# Fitting a nanobody to an acidic, partly oily surface

A surface that mixes carboxylates with exposed hydrocarbon poses a chemical dilemma. Covering the oily groups is rewarding, but stripping water from the charged ones beside them is costly unless they gain polar partners. This site, on a carrier domain-containing protein from Gammaproteobacteria, had that mixture: helices bearing aliphatic and polar side chains, flanked by loops bearing aspartates.

Target sequence: MTILMKVSEIIRDVLDEELDITMGTSASDAEDWDSLANIQIIDAIEKEFDINLSIKDIDVLNKAGNVGATIDLIRYRMTS

The binder was a 124-residue nanobody, numbered sequentially along its chain rather than by an antibody scheme.

Starting binder: QVQLVESGGSLVQPGGSLRLSCAASGRTSDILIIGWFRQAPGKEREFVAAISWSGDITNYADSAKGRFTLSRDNTKNTVYLQMNSLKPDDTAVYYCAALKRGSVRRRRGPYDYWGQGTQVTVSS

Modelled complex:
């Protein structure tokens, strides 16, 4: 299963929405994707990929990230 | 295993205030988010408010905004719900609940762990 497929399942499950997730999808694309949902999504990502995201990483994702940026960050932390 | 115990529920007059407490014990490092829900007789349980375990991020249902405030003392495993300007429509059993780390449950839906509830009654 690809990183995009895993991240998309996490997002759909947390939001309980059948949102069509692409590399350009961001929090503004879903009404329920607020700051608490984002904490939950990030936590599920850390568990799924066995990675740790820094406070700076999380701040970047919270403010203006999209799914593509999230995937790039996941790949970076998996290889660091 | 996380145990949650609510306290502070009481009878209060309209316009009054109450502070509810949710004390967590057990494997509290598993807690990601604490939520408050309420259920009036004959109605479905509804989301009231939620707070991250760190205490930094909160979210409130529209019915709670401006009147209810969540907080956590970082030195304690306890979350507080300060309820001001109480109305008869706020009468319900209030439950605290916890989303565990790694959970994909909806933040406004059923959580992983639940307390037994505390009764709040707003009546003159």
């Amino acid at each position: 299963m690809t990183i995009l497929m895993k991240v998309s399942e996490i997002i759909r499950d947390v939001l309980d929405e059948e949102l069509d997730i692409t590399m350009g999808t961001s929090a503004s694309d879903a009404e329920d994707w607020d700051s608490l949902a984002n904490i939950q999504i990030i936590d599920a990502i850390e568990k799924e990929f066995d990675i740790n995201l820094s406070i700076k990483d999380i701040d970047v994702l919270n403010k203006a990230g999209n799914v593509g940026a999230t995937i790039d960050l996941i790949r970076y932390r998996m290889t660091s | 295993q996380v145990q949650l115990v609510e306290s502070g529920g009481s009878l209060v007059q309209p316009g009054g205030s109450l502070r509810l407490s949710c004390a967590a014990s057990g494997r509290t490092s598993d807690i990601l988010i604490i939520g408050w829900f309420r259920q009036a007789p004959g109605k479905e349980r509804e989301f009231v408010a939620a707070i991250s375990w760190s205490g930094d991020i909160t979210n409130y249902a529209d019915s709670a905004k401006g009147r209810f405030t969540l907080s956590r003392d970082n030195t304690k495993n306890t979350v507080y719900l300060q309820m001001n300007s109480l109305k008869p429509d706020d009468t319900a059993v209030y439950y605290c609940a916890a989303l565990k780390r790694g959970s994909v449950r909806r933040r406004r839906g059923p959580y992983d762990y639940w307390g037994q509830g505390t009764q709040v009654t707003v009546s003159s």

All structures and binding changes described here were computed, not measured. Replacements always refer to the binder, and each variant was built from and compared with the current lead, initially the starting design.

## 1. L32T+I33F

The L32T+I33F variant's affinity was estimated to be far lower than that of the current lead. In CDR1, L32 had rested against target I39, Q40 and D43, and I33 against target L36. The variant could not be placed reliably on the target. Threonine may have offered too little hydrocarbon, or phenylalanine too much bulk, but their effects could not be separated.

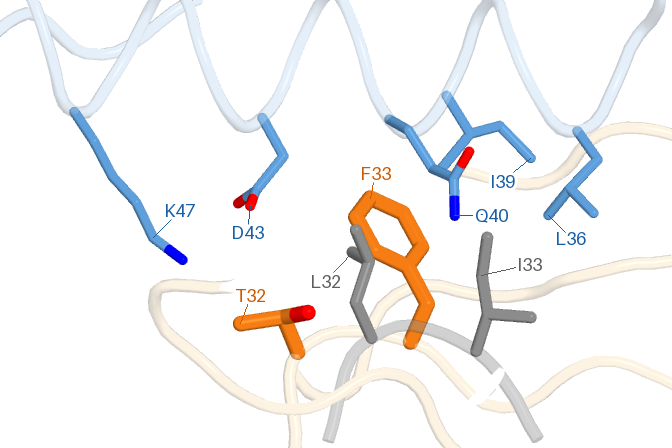
L32T+I33F near target L36, I39, Q40, D43 and K47, with old side chains gray, new ones orange and target residues blue. These views use one predicted model apiece and draw its polar contacts as dashes; a bond that most other predictions lack is treated as absent in the text.

## 2. I51W+R101Y

With the current lead as the baseline, I51W+R101Y sharply lowered predicted affinity. I51 in CDR2 had only grazed target L36, while R101 in CDR3 had formed a salt bridge with target D43. No trustworthy complex emerged. Tyrosine lacks the charge for that bridge, and tryptophan may have crowded its surroundings, so either could have been responsible.

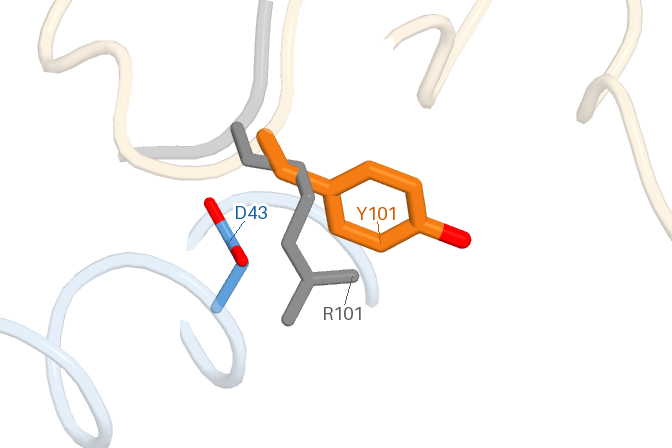
R101Y beside target D43.

## 3. S52Y

One would expect the S52Y variant to bind about as tightly as the current lead. The small CDR2 serine had scarcely reached target L36 and I39, whereas tyrosine lay against I39. An aromatic ring suits an aliphatic neighbor, but the added contact brought no clear benefit, and the lead was unchanged.

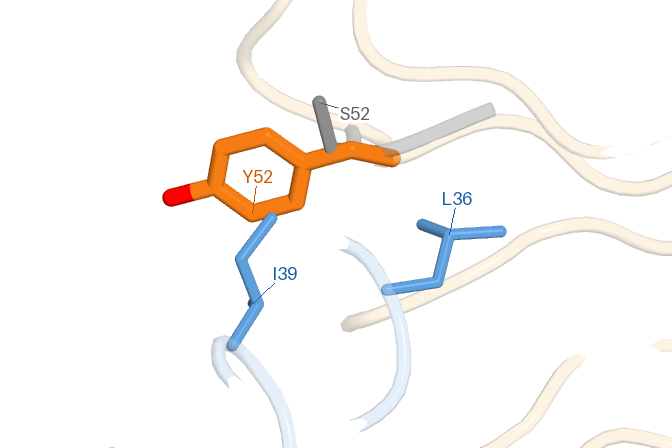
S52Y beside target L36 and I39.

## 4. S103T

For S103T, the computed binding verdict was unfavorable. S103 in CDR3 had made a backbone hydrogen bond with target Q40, and the variant's placement was uncertain. Threonine keeps the hydroxyl but branches close to the main chain, which may have disturbed the loop geometry behind that bond.

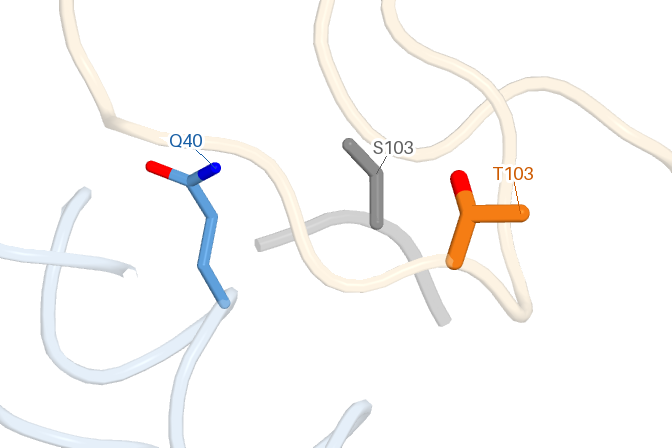
S103T beside target Q40.

## 5. L99H+V104A

The modelled interface after L99H+V104A was plausibly less stable. Within CDR3, L99 had just brushed target Q40, and V104 had leaned on target D13 and V14. No dependable new contacts could be assigned. Alanine would cover less of that helix, and histidine would add polarity at the loop's base; either might have hurt.

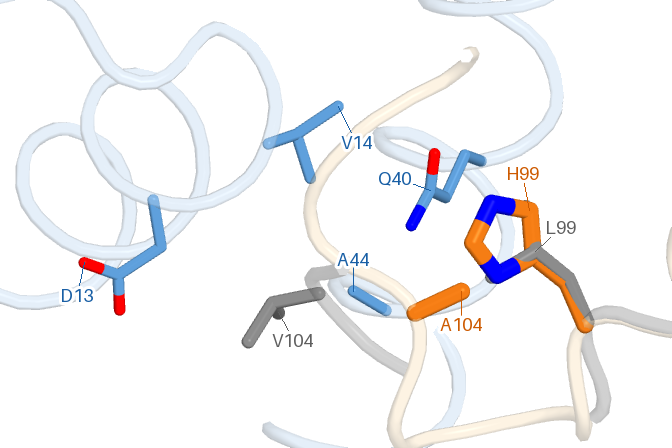
L99H+V104A, laid onto the earlier design's pose, near target D13, V14, Q40 and A44.

## 6. A50V

For the A50V variant, predicted binding deteriorated. A50 in CDR2 had made only glancing contact with target L36, and the variant had no well-defined binding position. Valine suits leucine chemically, so the likelier problem was a lack of room for its extra methyl groups.

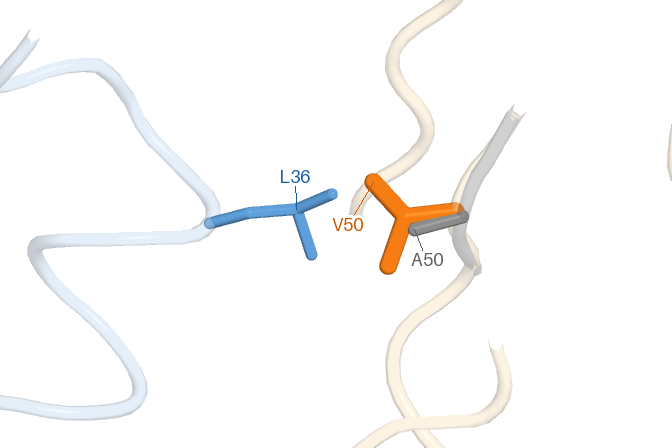
A50V, laid onto the earlier design's pose, beside target L36.

## 7. S52Y+R107F

The S52Y+R107F variant's affinity was estimated to be far higher than that of the current lead. Y52 again met target I39. In CDR3, R107 had lain along target D34, L36 and A37, forming a salt bridge with D34; phenylalanine gave up D34 and kept the nonpolar partners. Elsewhere, binder L32 lost contact with target I39, and binder V104 traded packing against target V14 for a hydrogen bond between their backbones.

Because S52Y alone had been neutral, R107F appeared to drive the gain, possibly in cooperation with the tyrosine. A ring covering hydrocarbon may have been worth more than an ion pair competing with water. This variant became the current lead.

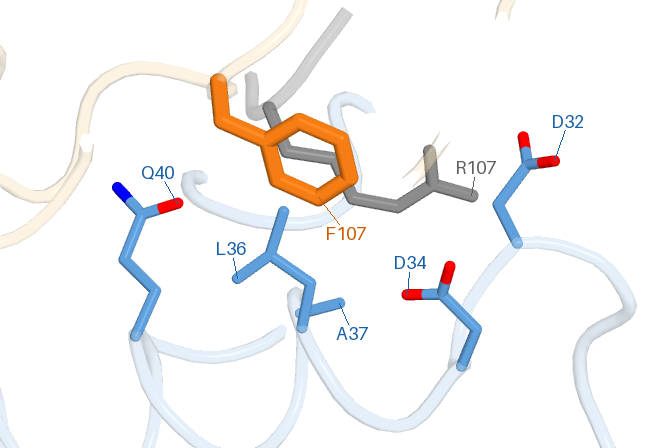
R107F near target D32, D34, L36, A37 and Q40.

## 8. I57V+K100P

With the current lead as the baseline, I57V+K100P raised predicted affinity. Valine in CDR2 preserved isoleucine's contacts with target S35, L36 and I39. Neither lysine nor proline at CDR3 position 100 touched the target consistently, and the backbone bond between binder V104 and target V14 disappeared. The contacts did not explain the gain. Proline may have stiffened the loop, but neither replacement was tested alone. Both were carried forward.

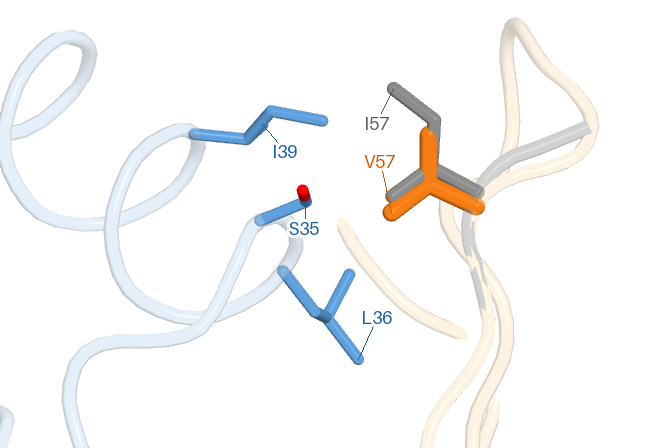
I57V beside target S35, L36 and I39.

## 9. V104T

One would expect the V104T variant to bind more tightly than the current lead. By this stage, V104 sat against target I10 and D13; threonine contacted I10 and V14 instead. It keeps valine's branched shape while exchanging a methyl for a hydroxyl, which may have suited this partly polar spot, although no new hydrogen bond was identified. T104 was kept.

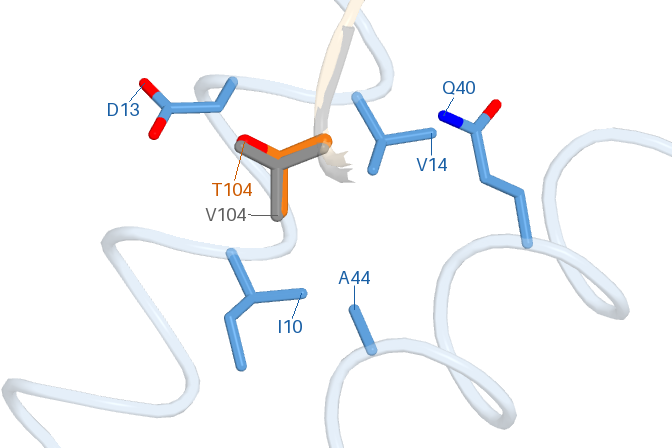
V104T near target I10, D13, V14, Q40 and A44.

## 10. G109H

For G109H, the computed binding verdict was neutral. The CDR3 glycine had no persistent target contact, while histidine rested against target D16 and hydrogen-bonded to it. Binder R106 also gained a salt bridge with target D32. These polar interactions may only have repaid the cost of displacing water, and the replacement was not adopted.

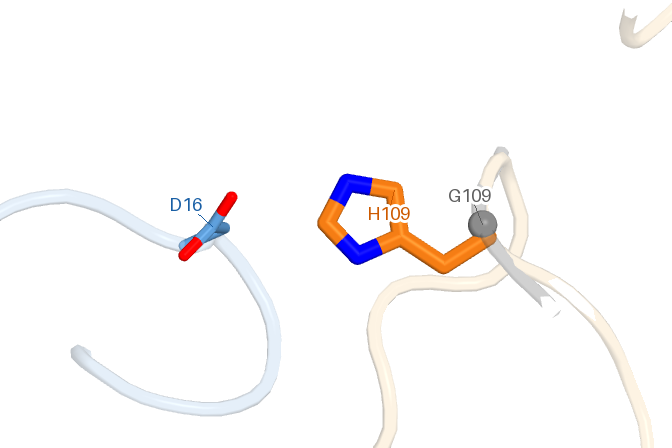
G109H beside target D16.

## 11. L99H+S103H

The modelled interface after L99H+S103H was plausibly much less stable. L99 had skimmed target Q40 and S103 had made a backbone hydrogen bond to it, but the variant gave no credible bound arrangement. Both larger residues tried at position 103 had now accompanied losses, suggesting limited space. However, L99H had also appeared in an earlier loss, so the blame remained unresolved.

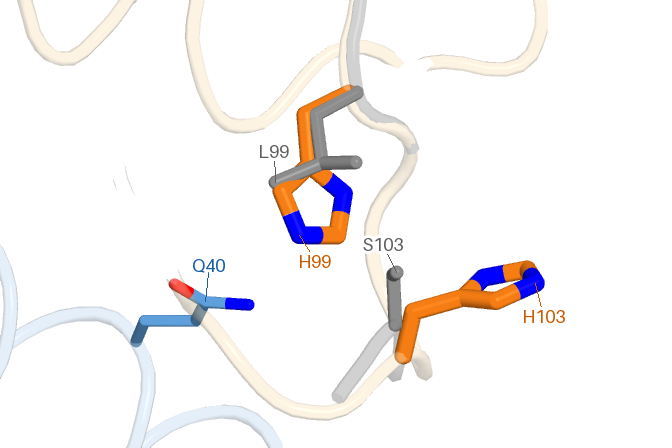
L99H+S103H, laid onto the earlier design's pose, beside target Q40.

## 12. R105K+G109H

For the R105K+G109H variant, predicted binding persisted essentially unchanged. Lysine kept the backbone hydrogen bond that R105 in CDR3 had made with target Q40. H109 again touched and hydrogen-bonded to target D16, and binder R106 gained contact with target L15. Since G109H alone was neutral, lysine appeared an adequate substitute, as suits a main-chain interaction. Neither replacement was retained.

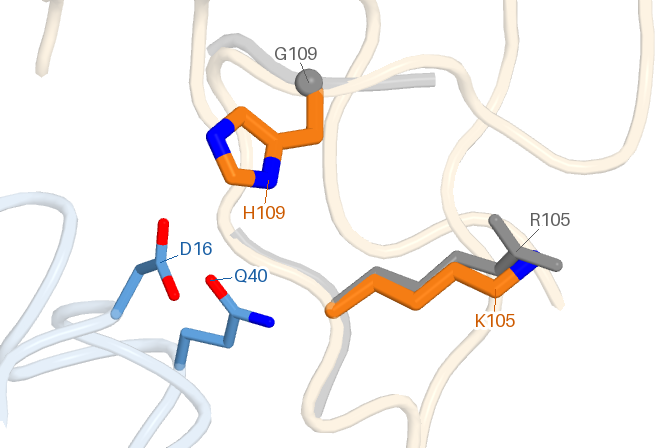
R105K+G109H near target D16 and Q40.

## 13. R106N

The R106N variant's affinity was estimated to be far lower than that of the current lead. R106 in CDR3 had lain against target D16, with which it had formed a salt bridge in the starting design. With asparagine, the binding geometry became unreliable. The shorter, neutral side chain presumably lacked the reach or charge that this acidic loop favored.

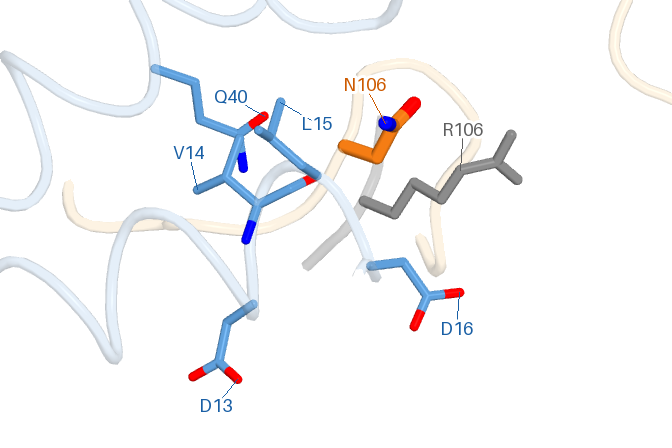
R106N, laid onto the earlier design's pose, near target D13, V14, L15, D16 and Q40.

## 14. I33V+I51G

With the current lead as the baseline, I33V+I51G lowered predicted affinity. V33 kept the contact with target L36 and added Q40, while position 51 remained marginal to L36. Binder R106 gained a salt bridge with target D32 and binder F107 reached target D34, but binder T104 lost target I10. That lost packing, or a CDR2 loosened by glycine, may have outweighed the additions; neither replacement could be singled out.

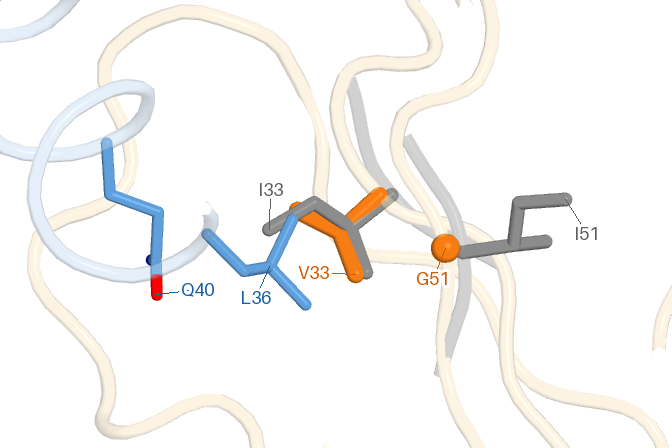
I33V+I51G near target L36 and Q40.

## 15. N59H

One would expect the N59H variant to bind about as tightly as the current lead. N59 in CDR2, originally against target L36, was by now hydrogen-bonded to target D34, and histidine preserved that bond. Both side chains can donate to a carboxylate, which probably explained the tie. Asparagine stayed.

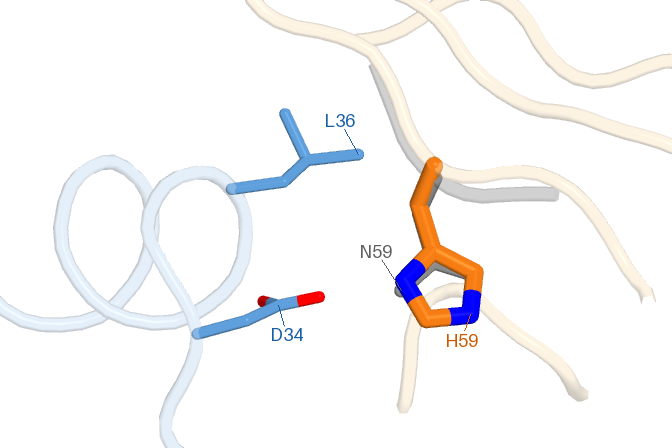
N59H beside target D34 and L36.

## 16. L32H+Y52S

For L32H+Y52S, the computed binding verdict was strongly unfavorable. L32 had contacted target Q40 and D43; histidine contacted I39 and D43 and hydrogen-bonded to the latter. Restoring serine at position 52 removed the ring from target I39, leaving only a faint touch on L36. Binder I33 gained target Q40, and binder R106 formed a salt bridge with target D32. Histidine may have been costly to bury, or Y52 may have become important since its neutral first appearance. The pairing left this open.

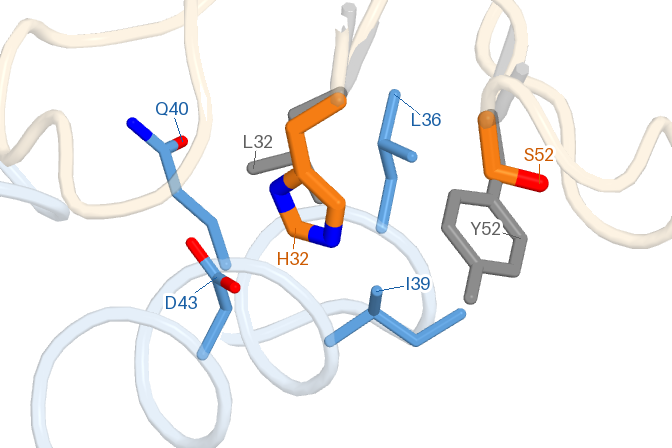
L32H+Y52S near target L36, I39, Q40 and D43.

## What this target wants from a binder

The best design was the lead established by variant 9. It carried S52Y+I57V+K100P+V104T+R107F, had a confidently modelled interface, and was predicted to bind far better than the start.

Final binder: QVQLVESGGSLVQPGGSLRLSCAASGRTSDILIIGWFRQAPGKEREFVAAIYWSGDVTNYADSAKGRFTLSRDNTKNTVYLQMNSLKPDDTAVYYCAALPRGSTRRFRGPYDYWGQGTQVTVSS

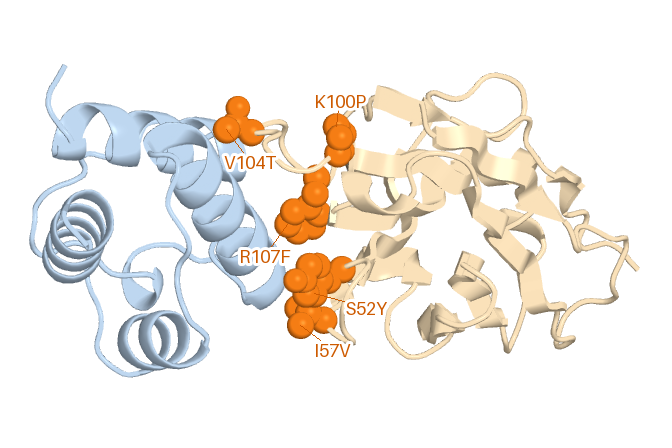
The final complex, with the target pale blue, the binder pale orange and side chains that differ from the start as orange spheres.

The predictions favored nonpolar cover for target L36, A37 and I39, supplied by binder I33, Y52, V57 and F107, with L32 alongside against target Q40 and D43. The aromatic ring at 107 had the clearest support. In CDR3, binder G102 made a backbone hydrogen bond with target D43, and S103 and R105 did so with Q40. The preferred pattern there was a small residue at 103, arginine or lysine at 105, and threonine at 104 against target I10 and V14, with P100 retained nearby. At the acidic margins, the predictions favored long, cationic R106 beside target D16 and a hydrogen-bond donor at 59 for target D34.

They argued against enlarging binder A50 or S103 and against replacing R106 with a short, neutral residue. Changes at 32, 33, 51, 99 and 101 also warranted caution, though these lost ground only in combinations. Extra polar contacts to the target's aspartates did not by themselves signal better predicted binding.